# Nanobody mutations against a surface-adhesin E family protein

The target is a surface-adhesin E family protein from Caulobacteraceae.

Target sequence: MVRLKARAWGSVGLIGGVLLAGSAAAENYRLVSGSSSALMITDVDGIRRTGDIAGFNTVMFSRRIEHFNGRASWATRTANEINCRTNQRREVRSSYLSEGGGVISSDAGSGAWQTISQGSTGWAIRDLACDRTLTPNNIEFGSSFNQAEQMARRVLGH

Starting nanobody, numbered sequentially along the chain: QVQLQESGGGLVQAGGSLRLSCAASGRTDSLFAIGWFRQAPGKEREFVATILLILGTTYYTDSVKGRFTISRDNAKNTVYLQMNSLKPDDTAVYYCAARKEYRPGNWGEDGFDYWGQGTQVTVSS

In silico complex, binder last:
Amino acid sequence: MVRLKARAWGSVGLIGGVLLAGSAAAENYRLVSGSSSALMITDVDGIRRTGDIAGFNTVMFSRRIEHFNGRASWATRTANEINCRTNQRREVRSSYLSEGGGVISSDAGSGAWQTISQGSTGWAIRDLACDRTLTPNNIEFGSSFNQAEQMARRVLGH
Amino acid sequence: QVQLQESGGGLVQAGGSLRLSCAASGRTDSLFAIGWFRQAPGKEREFVATILLILGTTYYTDSVKGRFTISRDNAKNTVYLQMNSLKPDDTAVYYCAARKEYRPGNWGEDGFDYWGQGTQVTVSS
């Protein structure tokens, strides 16, 4: 079964003789976890809920650089689902990203549901994804991947 | 592995100003945030302000907003708390604290890994 992502890249189209330039929807990246060596963000406007399931992407920028097929990667995008009724999370897909956000490689996640411990970082993400609990503590990280990457580069020294 | 040393406390009249300093040493490259707590006599220690070191973002408890400013000097591994318009209710021992990891919505003292010894601030009428 093919799952459509909540965020879609914009497109260009013509309707009734009016040129409608489809653009990528403005994203709203917010910090959801961090340390001196890694930052995790999510596009909060890309969170989609269908019934009990909230779907969303996280991007983790890391001070550590990994290489895949000779290409450098310092960012991983993960497609996540949270069951908001059972408070379980799973990773659906993970992608290693090049500078600029291009996908180097992508793997299916385990798909296994894991219980989210109350009081954990995962629980704060659950509150954001399931209850839309957004606070000023979820630091703004830009309206595009490129802006978010630029901020992460300044912090992590890339 | 991190040592924190406060300075700049003292006695000041209401309406006056003080600047506290927190000098960090050791494995300071492991830190995500440095902040200040305070403890008045007979009260629990409370959050005052924090700065996320690399991001520069600051947070304040409501009672000090507009009067206190937290800042840092990257060259000296030092964080400052500028305290203006001081009131007798600001009298407390002020503690510098530092944390390695950030989790939004938790500025309680249990989220901070390292603590200084404290510096006394006394605001007289």
């Amino acid at each position: 079964m093919v799952r459509l992502k909540a965020r879609a890249w914009g497109s260009v189209g013509l309707i009734g003789g009016v040129l409608l330039a489809g653009s990528a929807a403005a994203e709203n990246y917010r910090l959801v976890s961090g340390s001196s060596s890694a930052l995790m963000i999510t596009d909060v406007d890309g969170i989609r809920r269908t019934g009990d399931i909230a779907g969303f992407n996280t991007v983790m920028f890391s001070r550590r650089i990994e290489h895949f097929n000779g290409r450098a990667s310092w960012a991983t995008r993960t497609a996540n689902e949270i069951n908001c009724r059972t408070n379980q999370r799973r990773e659906v897909r993970s992608s290693y990203l090049s500078e600029g956000g291009g996908v180097i490689s992508s793997d299916a996640g385990s798909g296994a549901w894991q219980t989210i411990s109350q009081g954990s970082t995962g629980w704060a993400i659950r509150d954001l994804a399931c209850d839309r609990t957004l606070t000023p503590n979820n630091i703004e990280f830009g309206s595009s991947f490129n802006q978010a990457e630029q901020m992460a580069r300044r912090v992590l020294g890339h | 592995q991190v040592q924190l040393q406060e300075s700049g406390g003292g006695l000041v009249q209401a309406g006056g100003s003080l600047r506290l300093s927190c000098a960090a040493s050791g494995r300071t490259d492991s830190l995500f945030a440095i902040g200040w707590f305070r403890q008045a006599p007979g009260k629990e220690r409370e959050f005052v302000a924090t700065i996320l070191l690399i991001l520069g973002t600051t947070y304040y408890t409501d009672s000090v907003k507009g009067r206190f400013t937290i800042s840092r000097d990257n060259a000296k591994n030092t964080v400052y708390l500028q305290m203006n318009s001081l009131k007798p209710d600001d009298t407390a021992v002020y503690y510098c604290a530092a944390r390695k990891e950030y989790r939004p919505g938790n500025w309680g003292e249990d989220g901070f890994d390292y603590w200084g010894q404290g510096t006394q601030v006394t605001v007289s009428s």

All structures and binding outcomes here are computed, not measured.

## Trial 1: I54V/Y102S

Problem: What happens when the binder takes I54V in CDR2 and Y102S in CDR3?

Solution: Predicted affinity falls. Originally, Ile54 rests against target Val155, while Tyr102 touches target Leu31 and hydrogen-bonds to the backbones of target Gly34 and Asn137. The variant cannot be placed reliably. Both side chains shrink, probably costing packing, but their effects cannot be separated.

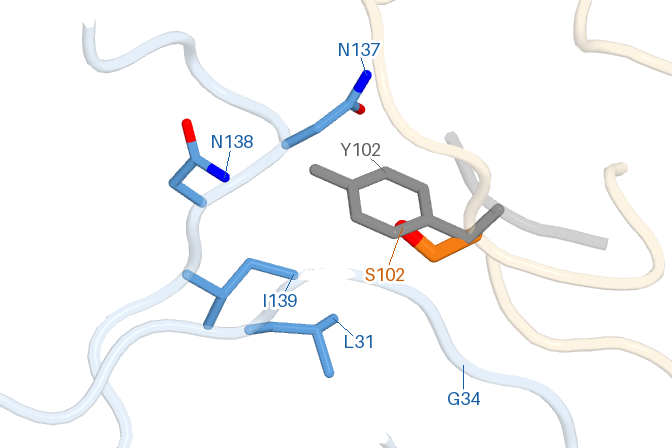
Y102S, with the old side chain gray, the new one orange, and target residues including Leu31, Gly34 and Asn137 blue. Here and below, any dashes link polar atoms that lie close in one sampled model; the discussion ignores those that don't recur across predictions.

## Trial 2: L52I/G105I

Problem: How does the binder fare with L52I in CDR2 and G105I in CDR3?

Solution: It ranks lower. Leu52 only grazes target Ile139, as Gly105 does target Asn137, and the variant's placement is uncertain. Replacing flexible glycine with a branched residue may strain CDR3.

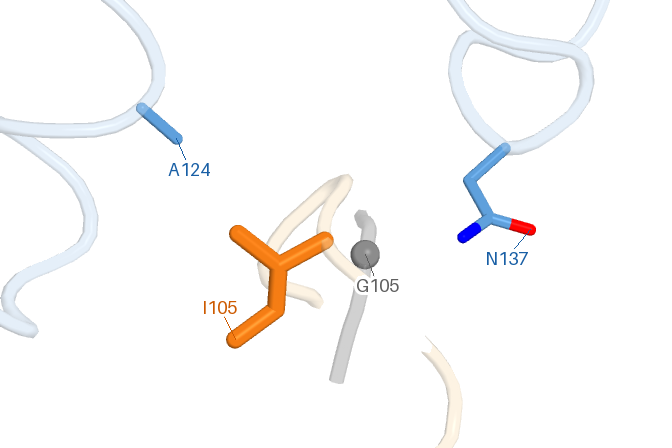
G105I with target Ala124 and Asn137.

## Trial 3: Y102W

Problem: What does Y102W do in CDR3?

Solution: Predicted affinity rises, and this variant becomes the parent sequence. Trp102 keeps both hydrogen bonds and trades contact with target Leu31 for packing against target Asn137 and Ile139. The broader ring probably covers that loop better. Binder Ile54 also gains packing and a backbone hydrogen bond with target Arg154, although binder Tyr59 leaves target Asn137 and binder Arg103 leaves target Gly119 and Thr121.

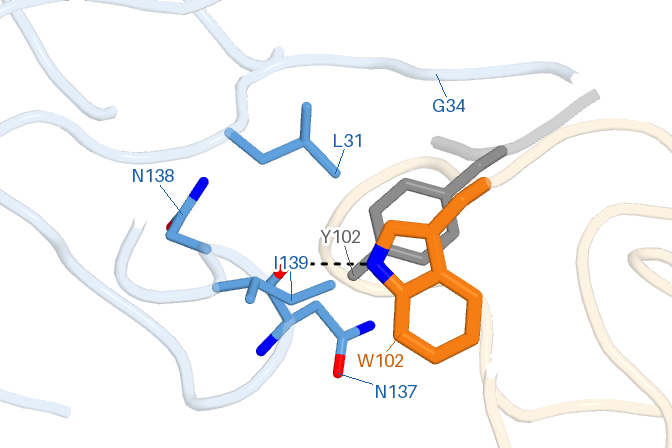
Y102W with target Leu31, Gly34, Asn137 and Ile139.

## Trial 4: Y59R

Problem: Does Y59R in CDR2 change the ranking?

Solution: Computed binding is about level, so the parent sequence stays. Tyr59 lies against target Pro136 and hydrogen-bonds to its backbone; Arg59 packs and bonds with target Asn137 instead. One polar contact seems to replace another, and extra packing by binder Phe32, Leu55 and Thr57 brings no net gain.

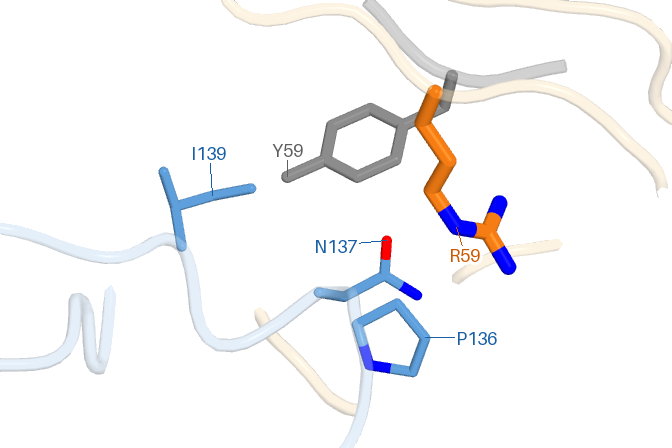
Y59R with target Pro136, Asn137 and Ile139.

## Trial 5: I54T/E101D

Problem: What follows from I54T in CDR2 with E101D in CDR3?

Solution: Computed binding goes down. Thr54 still meets target Arg154 and Val155 but lacks the backbone hydrogen bond Ile54 makes to the former. Asp101, like Glu101, only brushes target Gly34 and Ser35, and binder Pro104 loses target Asn138. Polar threonine may suit valine poorly, though either mutation could be responsible.

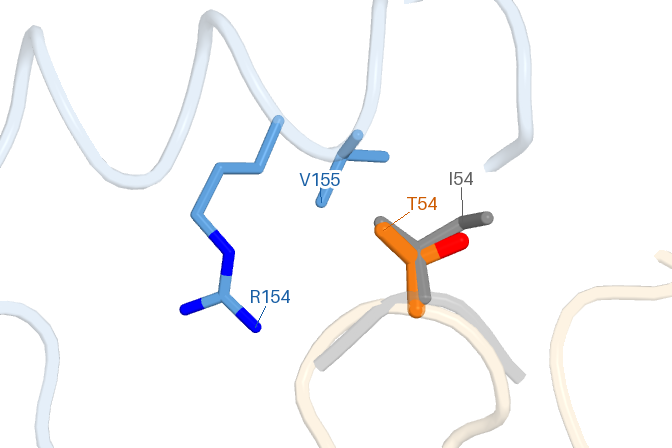
I54T with target Arg154 and Val155.

## Trial 6: L52F/W102M

Problem: How do L52F in CDR2 and W102M in CDR3 compare with the parent sequence?

Solution: The variant is inferior by the score. Phe52 contacts target Ile139, as Leu52 does. Met102 keeps the backbone bond to target Gly34 and touches target Leu31, Ser33 and Asn137, but loses tryptophan's packing against Ile139 and hydrogen bond to Asn137. Methionine's side chain has no donor, which may matter. Binder Tyr59 also loses its bond to target Pro136.

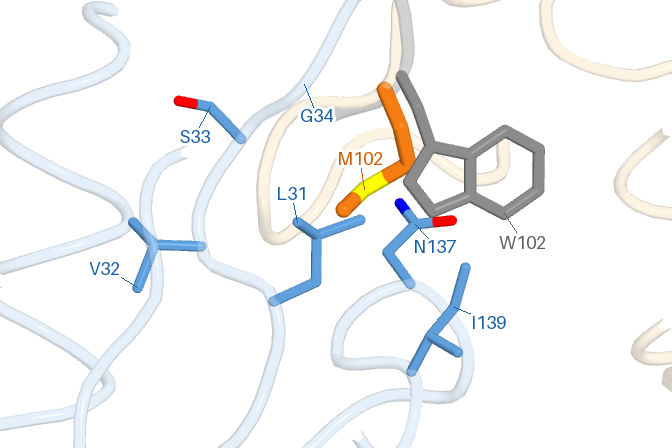
W102M with target Leu31, Ser33, Gly34, Asn137 and Ile139.

## Trial 7: F32L

Problem: What is the effect of F32L in CDR1?

Solution: Predicted affinity falls sharply. Phe32 lies over target Gly34, Ser35 and Leu39, whereas the leucine variant has no dependable binding geometry. Glycine leaves a strand's backbone exposed, and a flat ring probably covers it better than a branched chain.

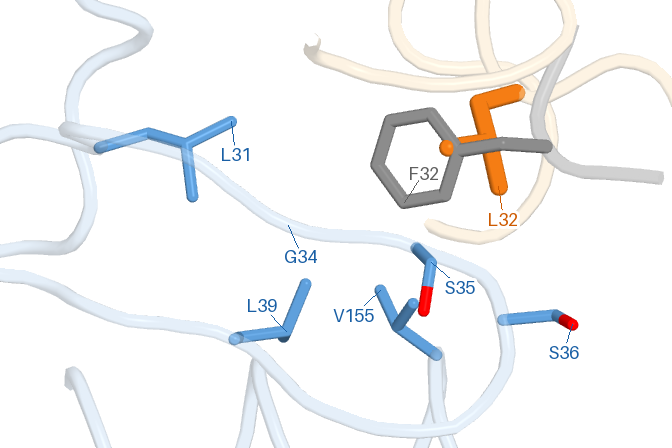
F32L with target Gly34, Ser35 and Leu39.

## Trial 8: F32Q/L55V

Problem: Where does F32Q in CDR1 with L55V in CDR2 rank?

Solution: It ranks far lower, and its placement is unresolved. Glutamine removes the ring covering target Gly34, Ser35 and Leu39, while valine shortens the side chain reaching target Val155. Losing the ring could suffice, given F32L, so the effect of L55V is unknown.

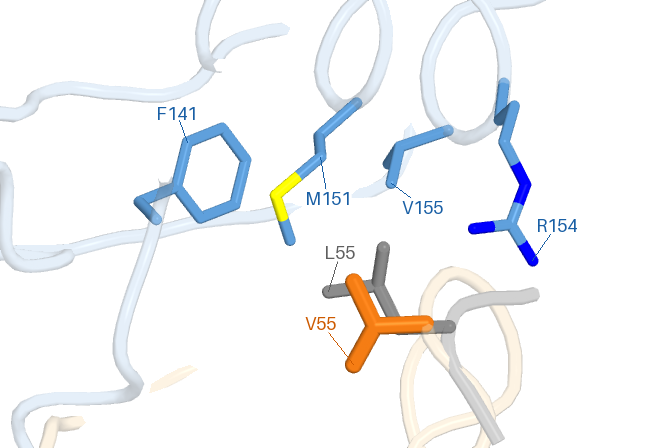
L55V laid onto the parent sequence's pose, with target Phe141, Met151, Arg154 and Val155.

## Trial 9: Y59N/P104V

Problem: What comes of Y59N in CDR2 with P104V in CDR3?

Solution: Computed binding goes up greatly, giving a new parent sequence. Asn59 keeps the hydrogen bond to target Pro136 without tyrosine's packing. Val104 retains proline's contacts with target Val32 and Asn138, reaches target Ala124, and forms a backbone-to-backbone hydrogen bond with Val32. Valine has the backbone NH that proline lacks, a plausible source of the gain, though neither mutation is tested alone. Binder Phe32 also gains target Leu31 and Val155, and binder Leu55 gains target Phe141.

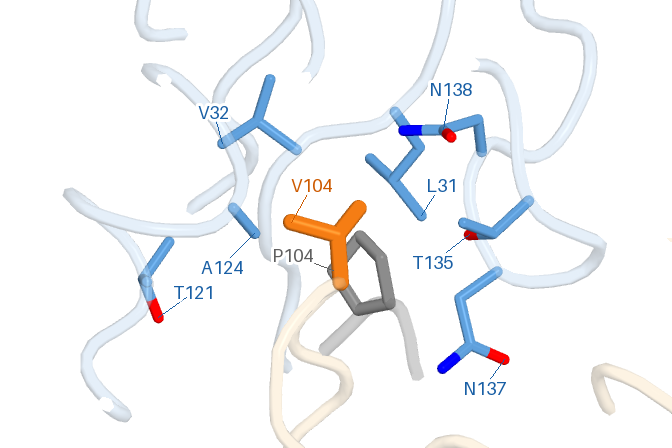
P104V with target Val32, Ala124 and Asn138.

## Trial 10: E101L

Problem: How does E101L in CDR3 affect the design?

Solution: Predicted affinity is much lower, and no trustworthy complex emerges. Glu101 barely reaches target Gly34 and Ser35, so its contacts do not explain the drop.

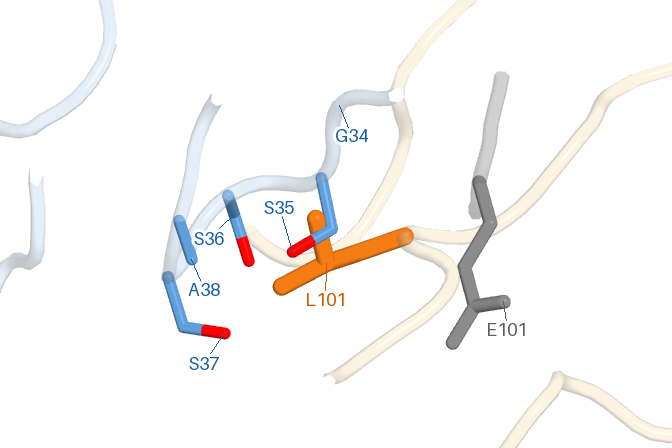
E101L laid onto the parent sequence's pose, with target Gly34, Ser35 and Ser36.

## Trial 11: E101L/W107F

Problem: What if E101L is paired with W107F, also in CDR3?

Solution: The pair ranks lower than the parent sequence. Leu101 skims target Gly34 and Ser35 as glutamate does, and Phe107 keeps tryptophan's contact with target Asn137. These contacts explain neither the loss nor why it is milder than with E101L alone.

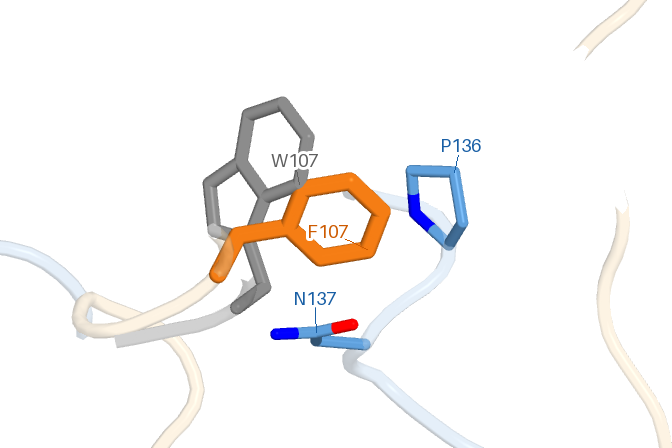
W107F with target Pro136 and Asn137.

## Trial 12: A33G/K100E

Problem: What do A33G in CDR1 and K100E in CDR3 do together?

Solution: Predicted affinity is higher, and both enter the parent sequence. Binder position 33 makes no lasting target contact either way, and position 100 remains at the fringe of target Gly34, Ser35 and Ser36. The benefit may be indirect, through loop shape or charge. Binder Trp102 and Arg103 gain target Ser33, and binder Trp107 gains target Ile139. Meanwhile, binder Phe32, Leu55 and Val104 lose target Val155, Met151 and Asn138, respectively.

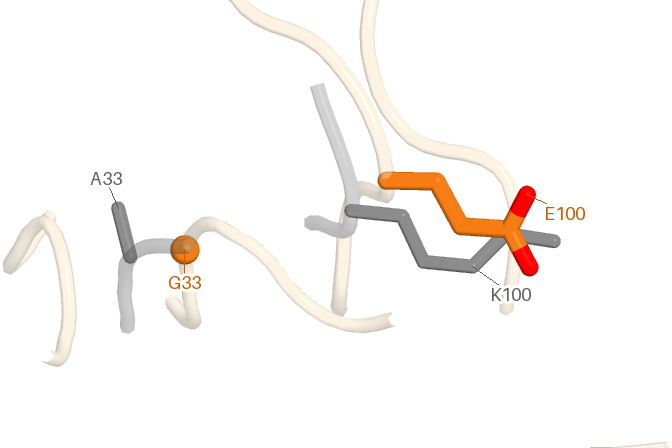
K100E and A33G, with no target residue close enough to draw.

## Trial 13: W107F/E109P

Problem: How does the CDR3 pair W107F/E109P perform?

Solution: It is inferior by the score. Phe107 keeps target Asn137 but loses the contact Trp107 makes with target Ile139. Binder position 109 stays clear of the target, while binder Arg103 loses target Ser33 and its hydrogen bond to target Gly119. The smaller ring or a proline-stiffened loop could be the cause.

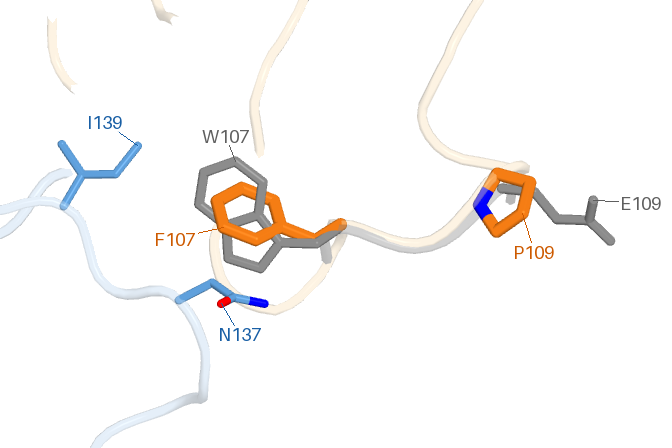
W107F and E109P with target Asn137 and Ile139.

## Trial 14: E101L

Problem: What does E101L do now that the binder carries Gly33 and Glu100?

Solution: Computed binding goes down steeply. Both side chains hardly touch target Gly34 and Ser35. Binder Trp102 gains packing with target Asn137, while binder Trp107 loses target Ile139. Such small shifts leave the drop unexplained; glutamate may support the loop's shape.

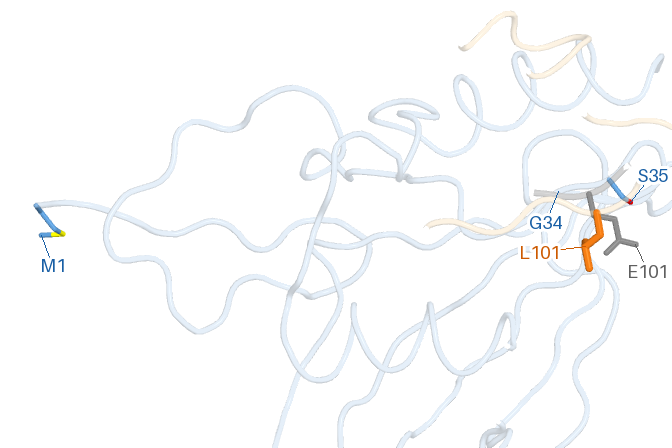
E101L with target Met1, Gly34 and Ser35.

## Trial 15: F32Y/T57I

Problem: What results from F32Y in CDR1 with T57I in CDR2?

Solution: Predicted affinity falls a long way. In the parent sequence, Phe32 covers target Leu31, Gly34, Ser35 and Leu39, and Thr57 meets target Ile139; the variant cannot be positioned confidently. Tyrosine's hydroxyl may not fit, or the larger isoleucine may crowd its neighbours.

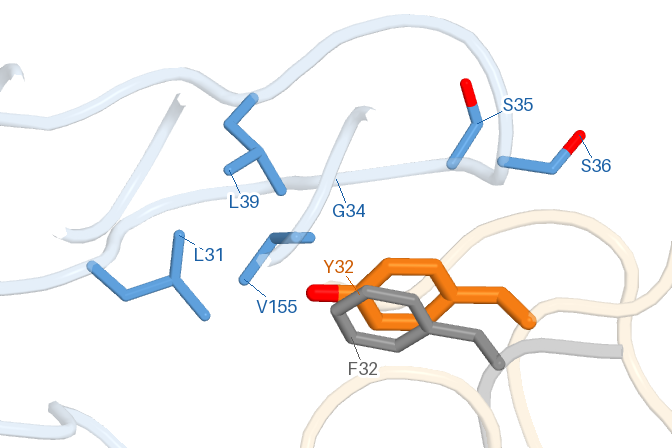
F32Y with target Leu31, Gly34, Ser35 and Leu39.

## The final design

The best design comes from trial 12 and carries A33G/Y59N/K100E/Y102W/P104V. It ranks far higher than the start, with a confidently predicted interface.

Final sequence: QVQLQESGGGLVQAGGSLRLSCAASGRTDSLFGIGWFRQAPGKEREFVATILLILGTTNYTDSVKGRFTISRDNAKNTVYLQMNSLKPDDTAVYYCAAREEWRVGNWGEDGFDYWGQGTQVTVSS

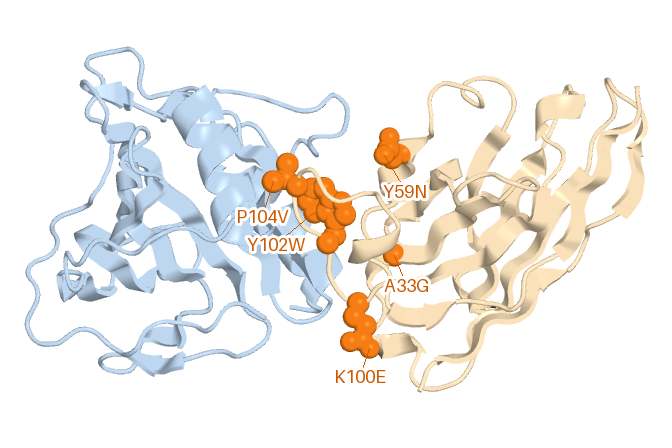
The final complex, with the target pale blue, the binder pale orange, and side chains that differ from the start as orange spheres.

## What this target wants from a binder

The predictions favor a binder that both covers and hydrogen-bonds to the target strand running from Leu31 to Ser35. Binder position 32 prefers phenylalanine's flat, nonpolar ring. Position 102 does best with tryptophan, spanning target Leu31, Ser33 and Ile139 while its backbone pairs with target Gly34. Position 104 appears to suit a small hydrophobic residue whose backbone can pair with target Val32.

Around this core, binder Ile54 and Leu55 supply nonpolar packing near target Val155, and binder Leu52, Thr57 and Trp107 meet target Ile139. Binder Arg103 bonds to target Gly119, while position 59, near target Asn137, accepts varied hydrogen-bonding side chains. Binder Gly33 and Glu100 are favored as a pair.

The clearest mutations to avoid are F32L and E101L, the latter despite its minimal target contact. Smaller residues at binder positions 54, 55, 102 and 107 also accompany predicted losses, though only in combination with other mutations.